User: The binder, an antibody Fv, covers a patch of strands, loops and adjoining helix on an HPr family phosphocarrier protein from Lachnospiraceae.

Target sequence: MYNKKTVIRLNTLDDVQEFVGAASKCDFDIDLKYRQILIDAKSLLGVIGIGTNNDFKVCYMGDDQAFDNVVDKFTVA

Starting binder: VH: QVQLVQSGAEVKKPGASVKVSCKAFGYVFTRYRMHWVRQAPGQGLEWVGWIILAGGFTNYAQKFQGRVTMTRDTSISTAYMELSRLRSDDTAVYYCARNTTSSFSLGIWGQGTMVTVSS VL: DIQMTQSPSSVSASVGDRVTIACRASESILIFLNWYQQRPGKAPQLLIYAASILHSGVPSRFSGSGSGTDFTLTINSLQPEDFATYYCQQHFSETFTFGGGTKLEIK

What is that surface like?

Model: It combines acidic residues (D27, D29, D31, D40), lysines (K33, K42) and hydrophobic side chains (Y2, I37, L38, I39, L45, I50). Bare residue names belong to the target, while binder residues carry HC or LC for heavy or light chain, numbered sequentially along each. All structures and outcomes here are computed predictions, not measurements. Each mutant is compared with the template, the best design so far.

User: HC S103, in CDR-H3, grazes D40 and S43. Would HC S103K disrupt binding to the target?

Model: Yes, predicted binding is severely disrupted. No reliable pose emerges, so the reason is a guess: lysine may be too long for this spot, despite the acids nearby.

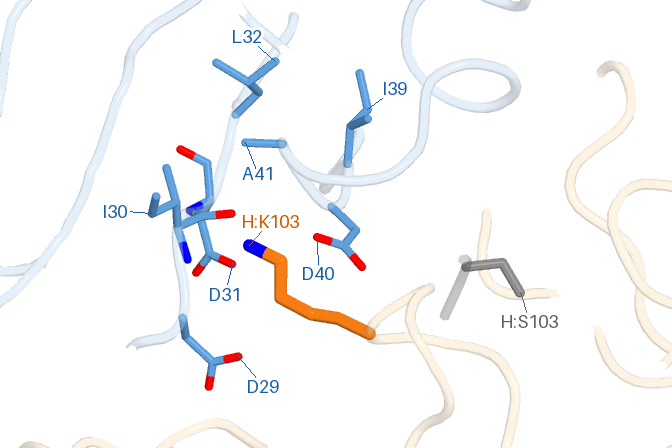
HC S103K laid onto the template's pose near D29, D31 and D40, with the old side chain gray, the new one orange and target residues blue. Only one of the repeated predictions is pictured each time, with dashes for its possible hydrogen bonds; some don't hold up in repeat predictions, and the text doesn't count them.

User: HC R31, in CDR-H1, forms a salt bridge with D27, hydrogen-bonds to the C26 backbone and lies near K42. Does HC R31G leave affinity intact?

Model: No, predicted affinity drops, and the binder's placement becomes uncertain. Losing the arginine's bonds probably outweighs any relief from repulsion by K42.

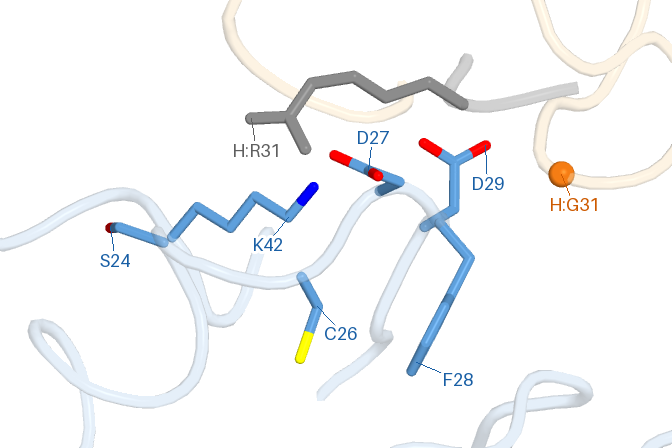
HC R31G beside C26, D27 and K42.

User: LC F32, in CDR-L1, rests against G46 and I50. Does LC F32I give better affinity than the template has?

Model: No, much poorer predicted affinity, with no dependable pose. A flat ring plausibly covers the helix at G46 in a way that branched isoleucine cannot.

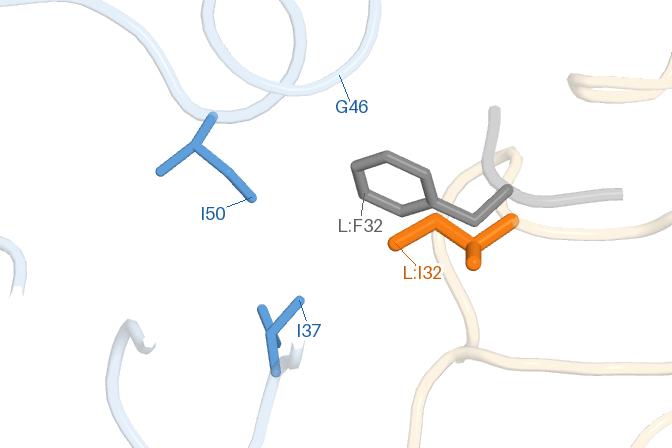
LC F32I beside I37, G46 and I50.

User: LC E94, in CDR-L3, forms a salt bridge with K33 and leans on L38. Is LC E94A expected to enhance or reduce affinity?

Model: It is expected to do neither, so the template stays. Alanine loses the bridge and only brushes Q36 and L38. The charge pair may gain little over leaving both partners in water.

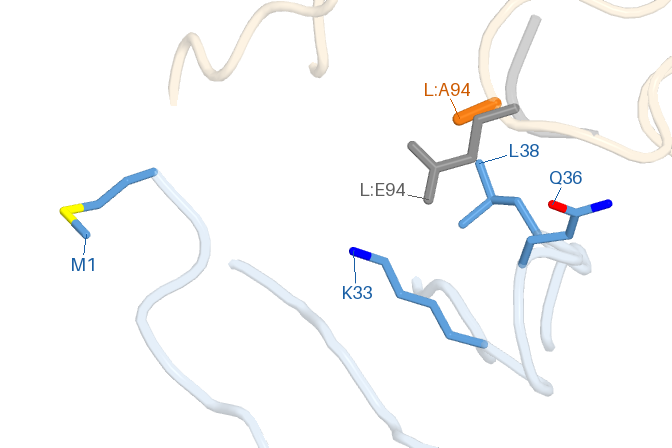
LC E94A beside K33, Q36 and L38.

User: Its neighbour LC S93 has no lasting contact with the target. How's binding affected by LC S93N?

Model: Positively, in the prediction, and this mutant becomes the template. Asparagine lightly touches Q36 and L38. Its extra reach may help, though such faint contacts explain little.

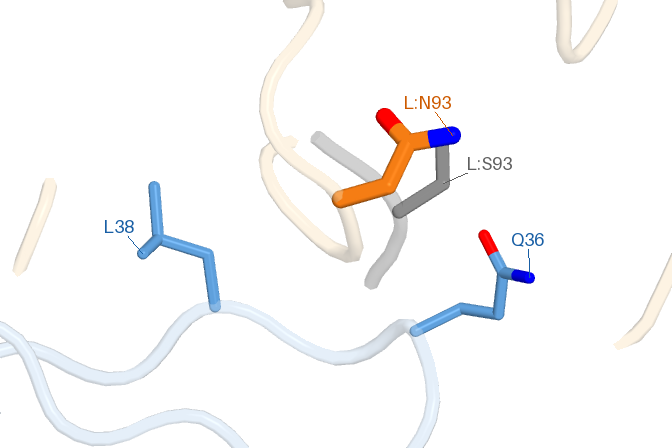
LC S93N beside Q36 and L38.

User: HC I52, in CDR-H2, sits against Y2. Is binding impaired by HC I52D?

Model: Yes, predicted binding is badly impaired, and no convincing pose is found. Aspartate likely removes a hydrophobic contact while bringing negative charge toward D29 and D31.

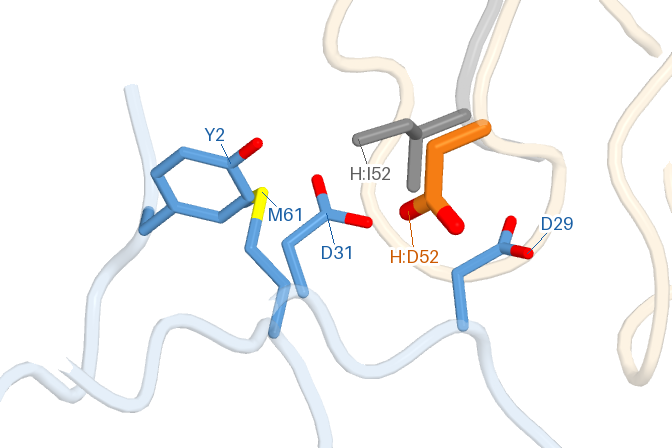
HC I52D laid onto the template's pose near Y2, D29 and D31.

User: HC F57, in the same loop, lies against M1 and Y2. Would HC F57L disrupt binding?

Model: No, it enhances predicted binding and is carried forward. Leucine keeps the contact with Y2. The smaller side chain may fit more easily, but the contacts alone don't account for the gain.

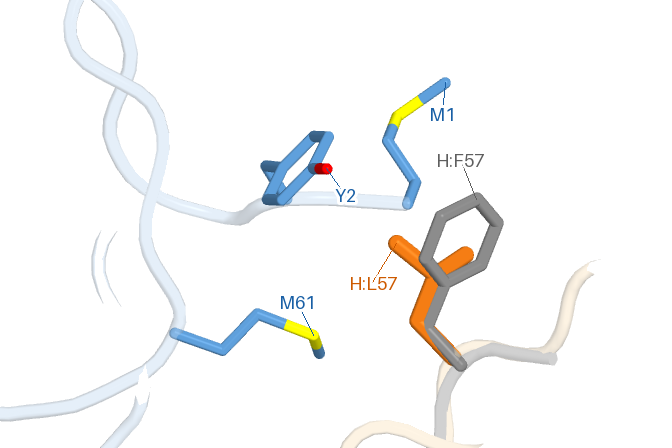
HC F57L beside M1, Y2 and M61.

User: HC T30, in CDR-H1, hydrogen-bonds to the D27 backbone. Does HC T30S leave affinity intact?

Model: Yes, computed affinity is intact, and the template keeps threonine. Serine makes the same bond, suggesting that the hydroxyl is what counts. Elsewhere, HC L57 gains contact with M1 and M61, while HC R31 loses a backbone hydrogen bond to K42.

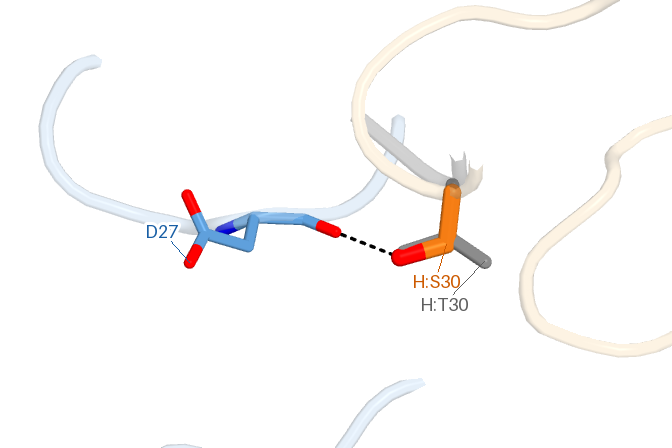
HC T30S beside D27.

User: HC Y32, in CDR-H1, skims D29, and LC N93 skims Q36 and L38. Does HC Y32N + LC N93Y give better affinity than the template has?

Model: Yes, better predicted affinity, and both substitutions enter the template. HC N32 still only skims D29, LC Y93 settles against Q36, and HC L57 reaches M61. The added packing may help, but this mutant alone cannot apportion the credit.

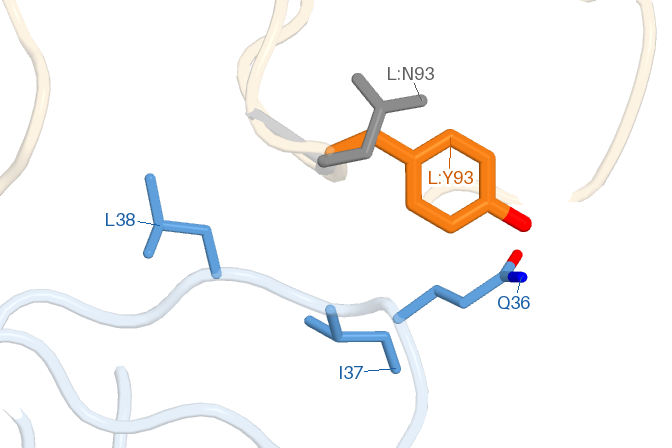
LC N93Y beside Q36, I37 and L38.

User: HC R31 now pairs with D27 and hydrogen-bonds to S24, C26 and K42, while LC Y93 rests on Q36. Is HC R31Y + LC Y93S expected to enhance or reduce affinity?

Model: It is expected to reduce it sharply, leaving no trustworthy pose. Tyrosine cannot replace the arginine's salt bridge, and serine offers less packing, so either could contribute.

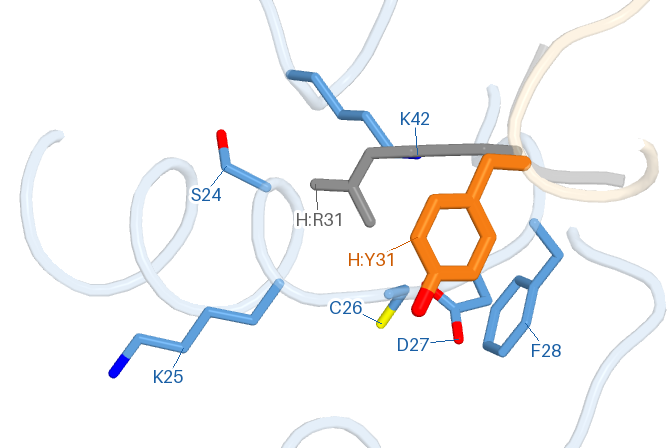
HC R31Y laid onto the template's pose near S24, C26, D27 and K42.

User: How's binding affected by LC Y93S alone, replacing the ring that rests on Q36?

Model: Negatively, by prediction. Serine hardly reaches Q36, and HC L57 loses M61, so it seems too small to support this edge. The drop is smaller than with the pair, implying that HC R31Y does harm of its own.

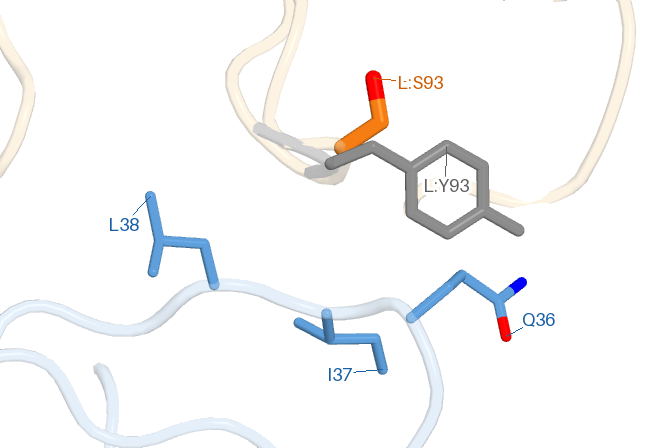
LC Y93S beside Q36, I37 and L38.

User: HC N32 makes faint contact with D29, as does framework residue LC Y49 with L45. Is binding impaired by HC N32H + LC Y49I?

Model: Yes, modelled binding is heavily impaired. Histidine still just grazes D29, and LC I49 has no stable contact. HC S103 gains hydrogen bonds to D29 and D40, but HC V28 and HC T30 let go of D27, and HC R31 of S24. A loosened CDR-H1 may be the cost, though neither substitution can be singled out.

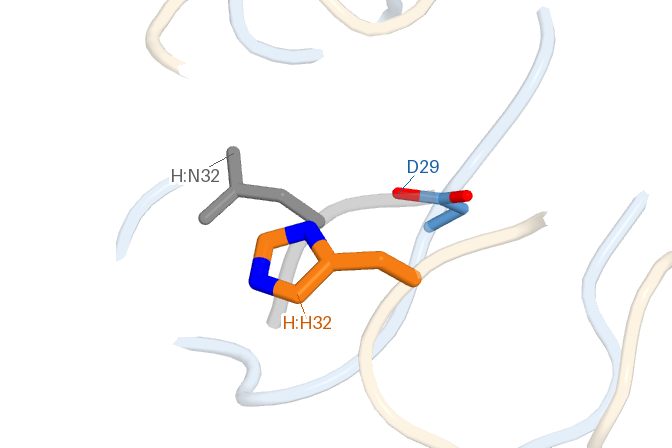
HC N32H beside D29.

User: HC L57 contacts M1, Y2 and M61, and HC F104, in CDR-H3, lies across L38, I39 and D40. Would HC L57E + HC F104Y disrupt binding?

Model: Yes, predicted binding is severely disrupted, and the complex cannot be placed with confidence. Glutamate brings charge to a hydrophobic patch, and tyrosine adds a hydroxyl where there may be no room. Either or both could be responsible.

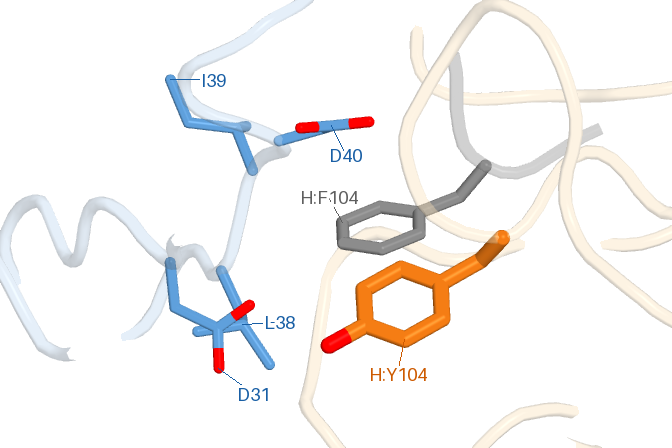
HC F104Y beside D31, L38, I39 and D40.

User: LC Y93 sits against Q36. Does LC Y93N leave affinity intact?

Model: Yes, predicted affinity is about the same, and tyrosine stays. Asparagine only brushes Q36 and L38, so the ring's packing appears dispensable. This suggests that the gain from HC Y32N + LC N93Y owes more to HC Y32N, for reasons the contacts don't reveal.

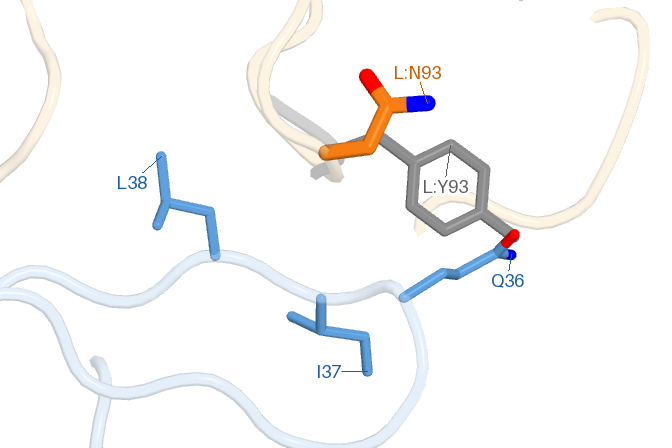
LC Y93N beside Q36, I37 and L38.

User: HC R31 engages S24, C26, D27 and K42, while HC N32 grazes D29. Does HC R31G + HC N32H give better affinity than the template has?

Model: No, far poorer computed affinity. Both new residues hydrogen-bond to D29, glycine backbone to backbone, and HC S102 meets D40. However, the arginine's contacts vanish, HC V28 and HC T30 lose D27, and HC R33 packs less against D29. Losing hold of D27 is a likely cause, consistent with HC R31G alone, though histidine may contribute.

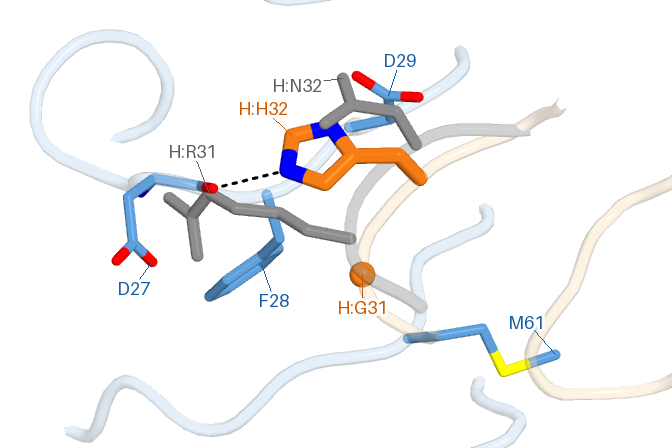
HC R31G + HC N32H near D27, F28 and D29, with the template laid onto the new pose.

User: HC N32 has only that light contact with D29. Is HC N32R expected to enhance or reduce affinity?

Model: It is expected to enhance it, and it joins the template. Arginine forms salt bridges with D29 and D40 and lies along K42. HC S103 gains a backbone hydrogen bond to D40 and LC I53 meets L45, while HC R31 loses its bond to C26 and HC L57 loses M61. Reaching both acids probably outweighs the like charge of K42.

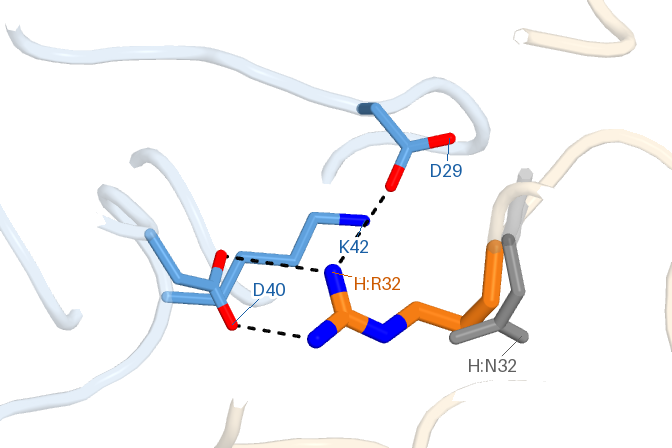
HC N32R beside D29, D40 and K42.

User: Which design ranks best overall?

Model: The one carrying HC Y32R + HC F57L + LC S93Y relative to the start. Its predicted binding is far better than the starting binder's, and its interface is modelled with confidence.

Final binder: VH: QVQLVQSGAEVKKPGASVKVSCKAFGYVFTRRRMHWVRQAPGQGLEWVGWIILAGGLTNYAQKFQGRVTMTRDTSISTAYMELSRLRSDDTAVYYCARNTTSSFSLGIWGQGTMVTVSS VL: DIQMTQSPSSVSASVGDRVTIACRASESILIFLNWYQQRPGKAPQLLIYAASILHSGVPSRFSGSGSGTDFTLTINSLQPEDFATYYCQQHFYETFTFGGGTKLEIK

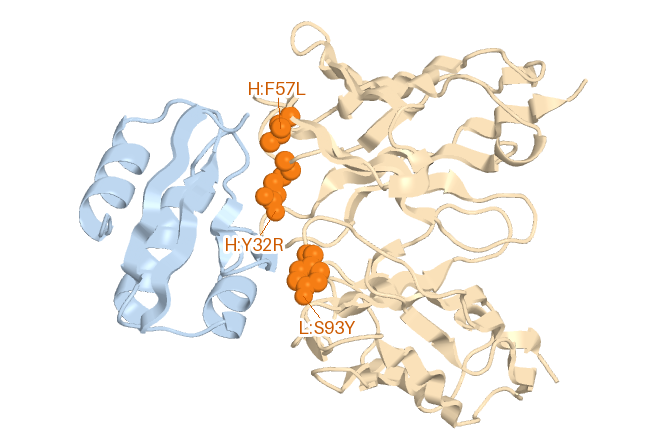
The whole final complex, with the target pale blue, the binder pale orange and side chains that differ from the start as orange spheres.

User: What does this target want from a binder?

Model: The predictions favor arginines in CDR-H1 facing the acidic patch: HC R31 on D27, HC R32 on D29 and D40, and HC R33, which no mutant varies, on D29 and D31. Around them, they favor hydrophobic packing, with HC I52 and HC L57 on Y2 and an aromatic ring at LC F32 against I37, G46 and I50. HC F104 covers L38 to D40, though its contribution is not isolated.

Some edge positions are more forgiving. Serine can replace HC T30, alanine can replace LC E94, and LC position 93 does about equally well with asparagine or tyrosine, both ahead of serine.

The predictions argue against removing HC R31, putting aspartate at HC I52 or trading the LC F32 ring for isoleucine. HC N32H, HC L57E, HC F104Y and LC Y49I are suspect, but appear only in pairs. Positive charge also needs the appropriate position: arginine at HC 32 improves predicted binding, whereas at HC 103 small serine is strongly favored over lysine.